# Refining a nanobody against a polymerase beta nucleotidyltransferase domain

The starting design is a 123-residue nanobody modelled against a polymerase beta nucleotidyltransferase domain-containing protein from the Bacteroidota/Chlorobiota group.

Target sequence: MSDPYASYRATMRRRGEQARREQERRRRRARTTARRVAAYLRRTYGADRVVLFGSIAGEEIPLGPRSDIDLAVWGLDAADYFEAVARVQDEAAPFPVDLVRIEQCPESLRNVIQREGREL

Starting nanobody: EVQLLESGGGEVQPGGSLRLSCAASGFTGSFDYMSWYRQAPGKQREWVSTIDDGGSTYYAESVKGRFTISRDNAKNTLYLQMSSLRAEDTAVYYCAKGVVPRRGRITDMRFYWGQGTLVTVKP

Modelled complex:
Amino acid sequence: MSDPYASYRATMRRRGEQARREQERRRRRARTTARRVAAYLRRTYGADRVVLFGSIAGEEIPLGPRSDIDLAVWGLDAADYFEAVARVQDEAAPFPVDLVRIEQCPESLRNVIQREGREL
Amino acid sequence: EVQLLESGGGEVQPGGSLRLSCAASGFTGSFDYMSWYRQAPGKQREWVSTIDDGGSTYYAESVKGRFTISRDNAKNTLYLQMSSLRAEDTAVYYCAKGVVPRRGRITDMRFYWGQGTLVTVKP
């Protein structure tokens, strides 16, 4: 007689594997989107450098209900930066974007971005 | 988690004034720009004004001299005093704020947007 819970456990494993694969696909899409946004920032605003940091840049699994793309940008003056904050949301949809102007960010965050970020 | 709630929008005659408010909750972290953006029908969202953590203020050219951004840190509230309003100021106005979560990694900063408040300048 087969174990009636074996089928249930197999189904739960498949659902877990599917969820993990979906998270991996989402991370890959987010990284691809981040590269597109970096190109947009260079083309449209003349950005000097764009660096991906935060959870999407790492190899760790992001856990929150939001998976933000975290970008640091060099070479925008303040007014261009504030405008770019709005524009990158459209470029990156459906991913939310956090855009940091490196020239005005806190020193502790700047140091982490420079040490751990991935240049795009 | 930061939540932003705008208020103070409404209908006004040209040359009139309005004061917008944005109540922020969940304010934590070391990175703290607070801004107003606006979006008119059929147009892209555009930046209006920003106040930084040091109190420095920035304005788009189209509003300079007419709008004043301020904030009350004790109330976690951002304000936009709008004067000499024109038809082209008609838009949905959005509050935006960036924070680094208190419990998260310093690299886990977040930008938050409010739902918007409508300002209509009637002819």

All structures and binding outcomes here are computed, not measured. Numbering is sequential along each chain and follows no antibody scheme.

The binder's Y33, Y37, W47, T50 and Y58 gather around F82 on a target helix, while its Q44 and R45 hydrogen-bond to target R87. CDR3 covers a hydrophobic surface that includes target F53, V85, V100 and L109. Each step is compared with the reference, the best design so far.

## 1. F111T

Binder F111, in CDR3, rests against target V85, D98 and L99 and makes a backbone hydrogen bond to D98. The way I see it, F111T is a predicted loss for binding. The variant cannot be placed reliably, perhaps because threonine covers much less of this patch than a ring does.

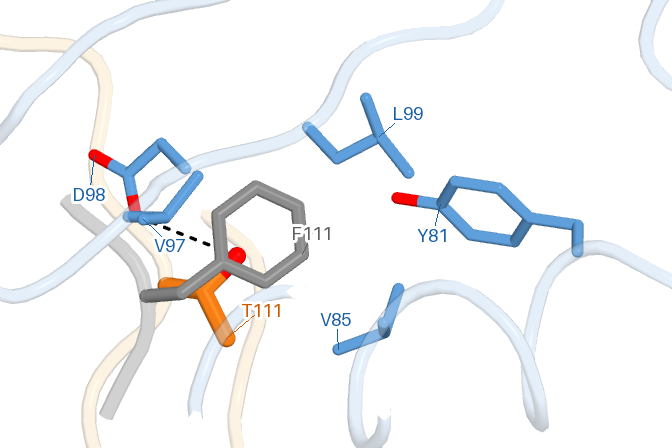
F111T beside target Y81, V85, D98 and L99, with the old side chain gray, the new one orange and target residues blue. Here and below, any dashes link polar atoms that lie close in one sampled model; the text follows the consensus of the predictions, so the two can differ.

## 2. Y112F

Binder Y112, also in CDR3, has no consistent contact with the target. The predicted effect of Y112F on binding is neutral. Phenylalanine finds no partner either, so the hydroxyl seems to matter little. The reference keeps tyrosine.

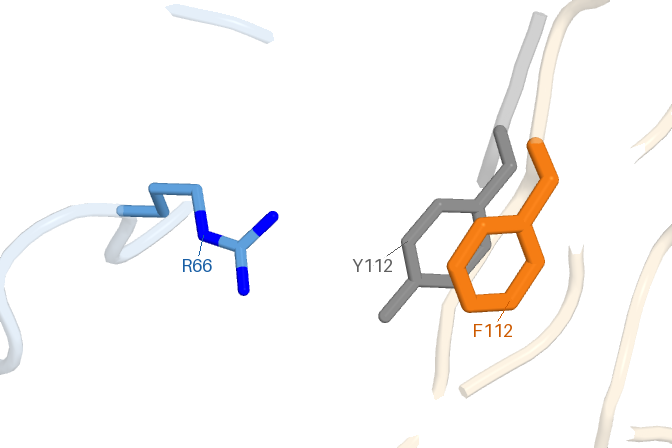
Y112F near target R66.

## 3. R105Y

Binder R105 is another CDR3 residue without a regular partner. Summary for R105Y: a predicted setback. Tyrosine makes no lasting contact, but the pose shifts. The binder gains contacts with target D90 and F53, while its Y37, W47 and Y58 lose target V85, A79 and A78, respectively. The cost is probably indirect.

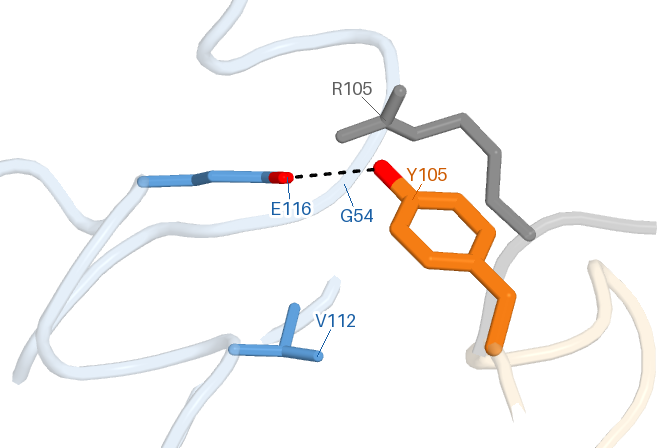
R105Y with target G54, V112 and E116.

## 4. T50I

Binder T50, in CDR2, lies against target F82. With T50I introduced, the predicted affinity falls sharply. No dependable pose emerges. Isoleucine is larger and lacks the hydroxyl, and either difference could disturb the fit around the target's ring.

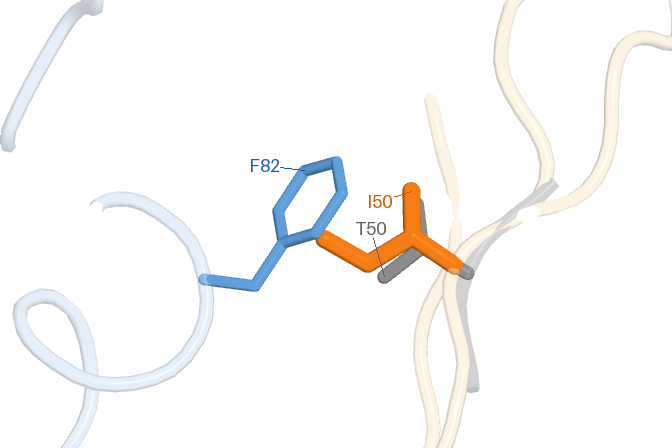
T50I laid onto the earlier design's pose, beside target F82.

## 5. F111V

Valine now replaces the binder ring that meets target V85, D98 and L99. For the F111V variant, the computed strength of binding shrinks greatly. Its placement is uncertain, which suggests that a small hydrophobic side chain cannot stand in for the ring in this reference.

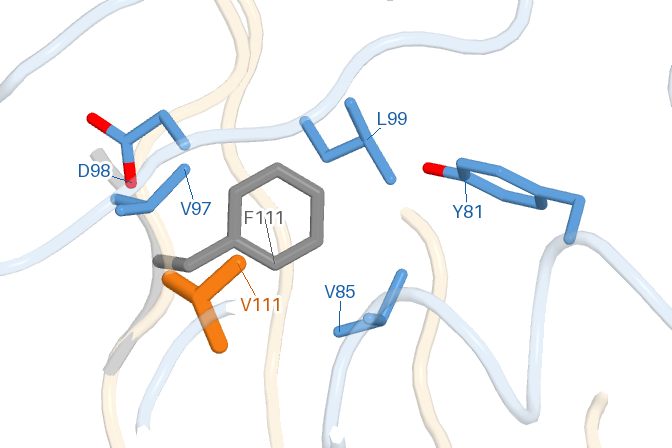
F111V laid onto the earlier design's pose, near target Y81, V85, D98 and L99.

## 6. M109F

Binder M109, in CDR3, touches target F53, V100 and L109. As I see it, M109F is a predicted gain for binding. The ring keeps target V100 and L109 and trades F53 for D98, while binder F31 picks up target Q104. A broad, rigid side chain may fill this largely hydrophobic site better than flexible methionine. M109F is carried forward in the reference.

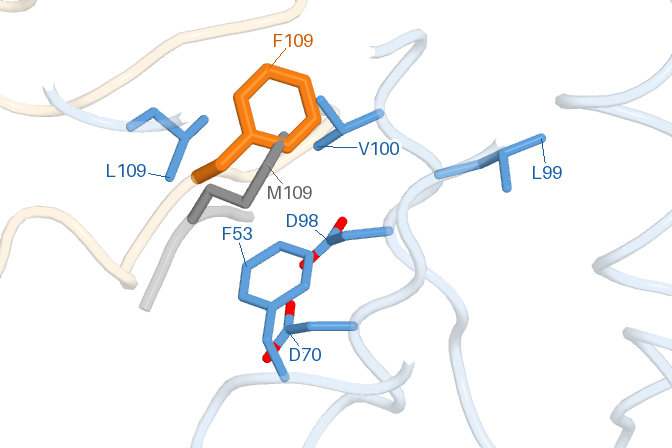
M109F among target F53, D70, D98, L99, V100 and L109.

## 7. R110P

Binder R110, in CDR3, forms a salt bridge with target D68. The modelled effect of R110P on binding is strongly detrimental. The variant has no trustworthy pose. Proline removes the charge and constrains the backbone between two contacting residues, and both changes may contribute.

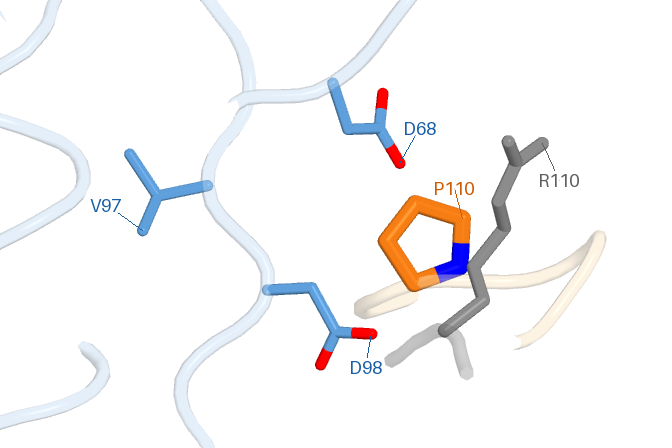
R110P with target D68, V97 and D98.

## 8. T50V

Binder T50, against target F82, becomes the similarly sized valine. Summary for T50V: a large predicted setback. Valine still touches target F82, but binder Y58 loses both target A78 and F82. Bulk alone cannot explain this and T50I together, so the threonine hydroxyl may help organize the site.

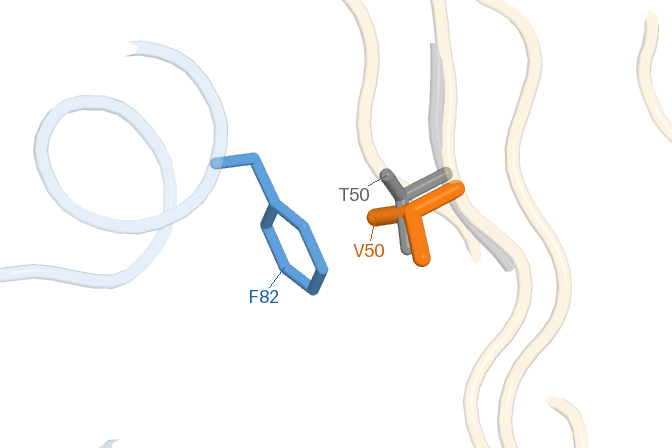
T50V beside target F82.

## 9. F111T

In the reference carrying M109F, binder F111 touches target V85 and bonds through its backbone to target D98. With F111T introduced, the expected affinity falls steeply. Threonine keeps that hydrogen bond and adds another to D98, but loses V85. Binder Q44 and W47 also release target R87 and A79, respectively. The polar gain apparently cannot offset the lost contacts.

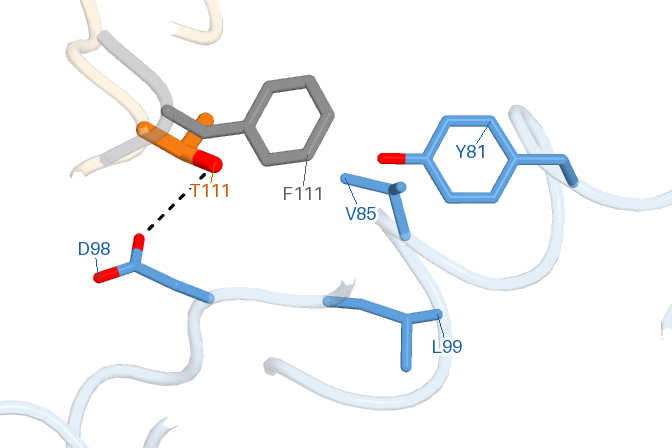
F111T with target Y81, V85, D98 and L99.

## 10. Y58M

Binder Y58, in CDR2, leans on target A78 and F82. For the Y58M variant, the predicted strength of binding shrinks markedly. Methionine reaches target A79 and F82, and binder I106 loses target L109. A flexible chain probably braces this helix less well than a flat ring.

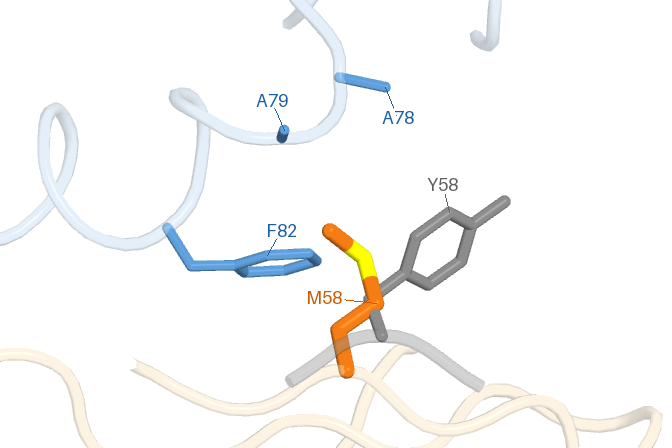
Y58M beside target A78, A79 and F82.

## 11. G98F

Binder G98, early in CDR3, has no side chain and no persistent target contact. The way I see it, G98F is a gain for modelled binding. The new ring meets target V100, binder F109 adds target F53 and D70, and binder R45 settles against target A86. The replacement seems to fill unused space and help seat its neighbours. G98F joins M109F in the reference.

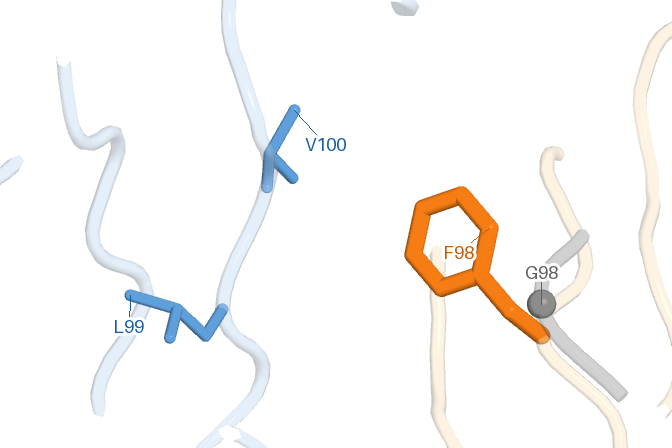
G98F beside target L99 and V100.

## 12. V100W

The binder's own V100, in CDR3, only grazes target P106 and L109. The computed effect of V100W on binding is neutral. Tryptophan lies against target C105, P106 and L109. Binder I106 loses target S108, and binder R110 is no longer close to the like-charged target R66. These changes may cancel out, and the reference stands.

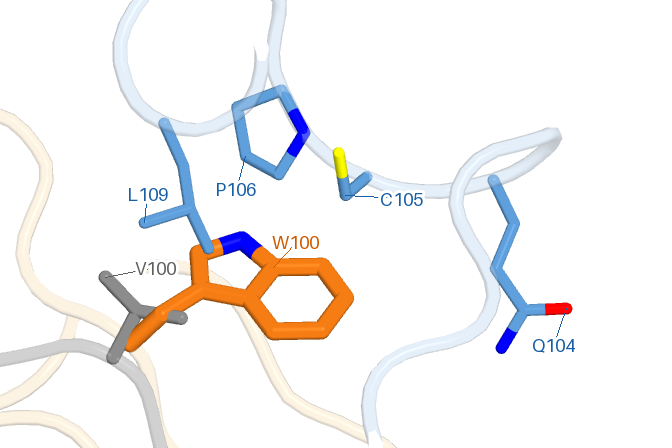
V100W with target Q104, C105, P106 and L109.

## 13. F111T

With M109F and G98F in place, binder F111 contacts target V85, D98 and L99. Summary for F111T: a neutral change in predicted binding. Threonine retains only the backbone hydrogen bond to target D98. The reference differs from that of step 9 only by G98F, so the added ring plausibly anchors CDR3 well enough to make this one dispensable. The reference keeps F111.

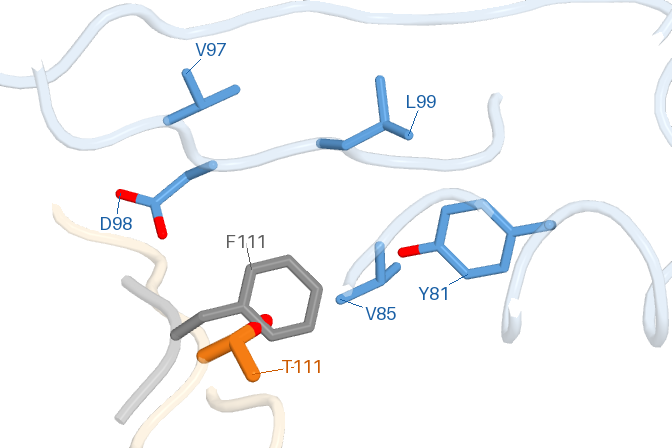
F111T with target Y81, V85, V97, D98 and L99.

## 14. R105V

Binder R105 now brushes target I61 and E116. For the R105V variant, the expected strength of binding persists. Valine has no stable contact, and binder I106 and T107 lose target S108 and G54, respectively. Arginine thus seems unnecessary here, and the trouble in step 3 may reflect tyrosine's bulk or the earlier reference. The replacement is not adopted.

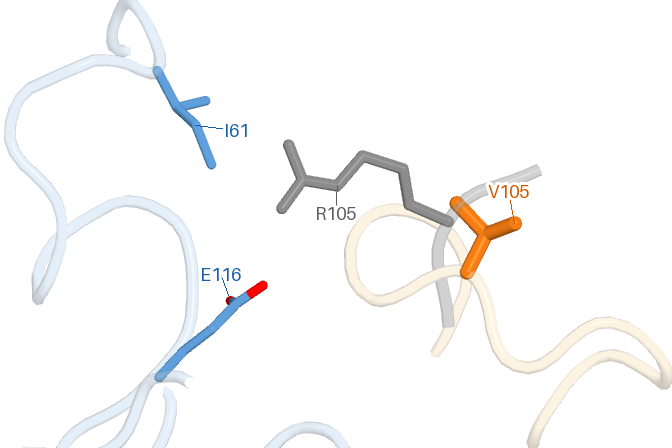
R105V near target I61 and E116.

## 15. T50I

Binder T50 still sits against target F82 in the current reference. With T50I introduced, the modelled affinity falls a long way. As in step 4, no reliable pose is found. Better CDR3 packing apparently cannot make up for losing this small polar residue.

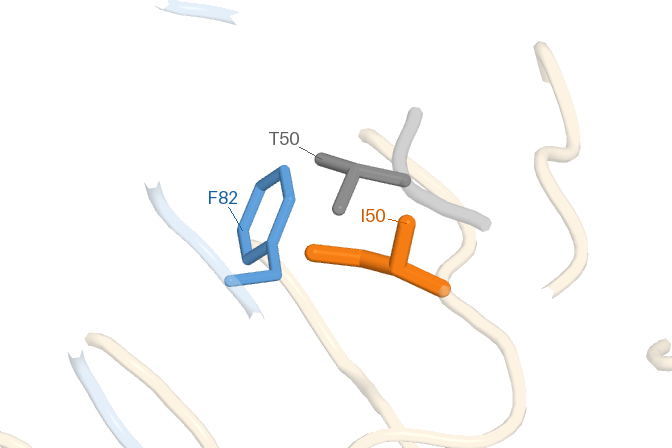
T50I beside target F82.

## 16. I106T

Binder I106, in CDR3, nestles against S108, L109 and V112 on a target helix. To my eye, I106T is a non-event for predicted binding. Threonine only skims those residues, while binder R110 is no longer near target R66. Either this packing contributes little or reduced repulsion offsets its loss. The reference is unchanged.

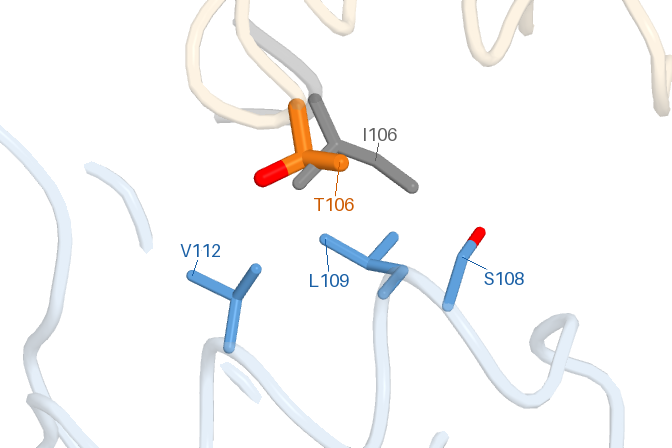
I106T with target S108, L109 and V112.

## The resulting design

The best design carries M109F and G98F. It is predicted to bind far better than the start, with moderate confidence in its interface.

Final nanobody: EVQLLESGGGEVQPGGSLRLSCAASGFTGSFDYMSWYRQAPGKQREWVSTIDDGGSTYYAESVKGRFTISRDNAKNTLYLQMSSLRAEDTAVYYCAKFVVPRRGRITDFRFYWGQGTLVTVKP

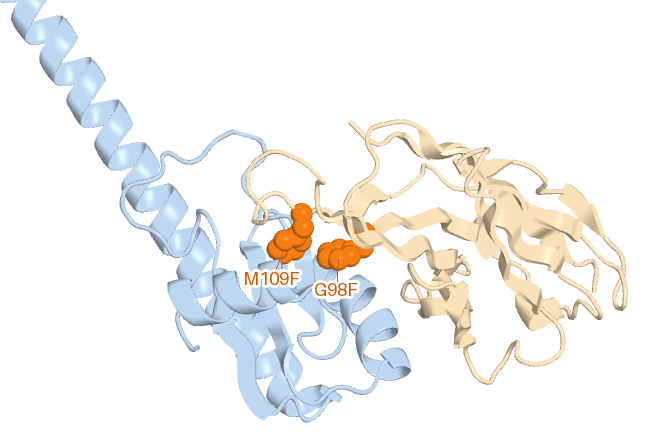
The whole final complex, with the target pale blue, the binder pale orange and the side chains from M109F and G98F as orange spheres.

## What this target wants

Around target F82, the predictions favor an aromatic surround, including binder Y58, with threonine at binder position 50. Avoid valine or isoleucine at 50 and methionine at 58. Binder Y33, Y37, Q44, R45 and W47 also contact this helix, though none is varied here.

Around target V100, the predictions favor phenylalanine at binder positions 98 and 109. Keep binder R110 opposite target D68 and avoid proline there. Binder position 111 prefers its ring to smaller side chains, with threonine tolerated only once binder F98 is present.

Elsewhere on the binder, V100W, R105V, I106T and Y112F each leave predicted binding about the same, while tyrosine at 105 is best avoided.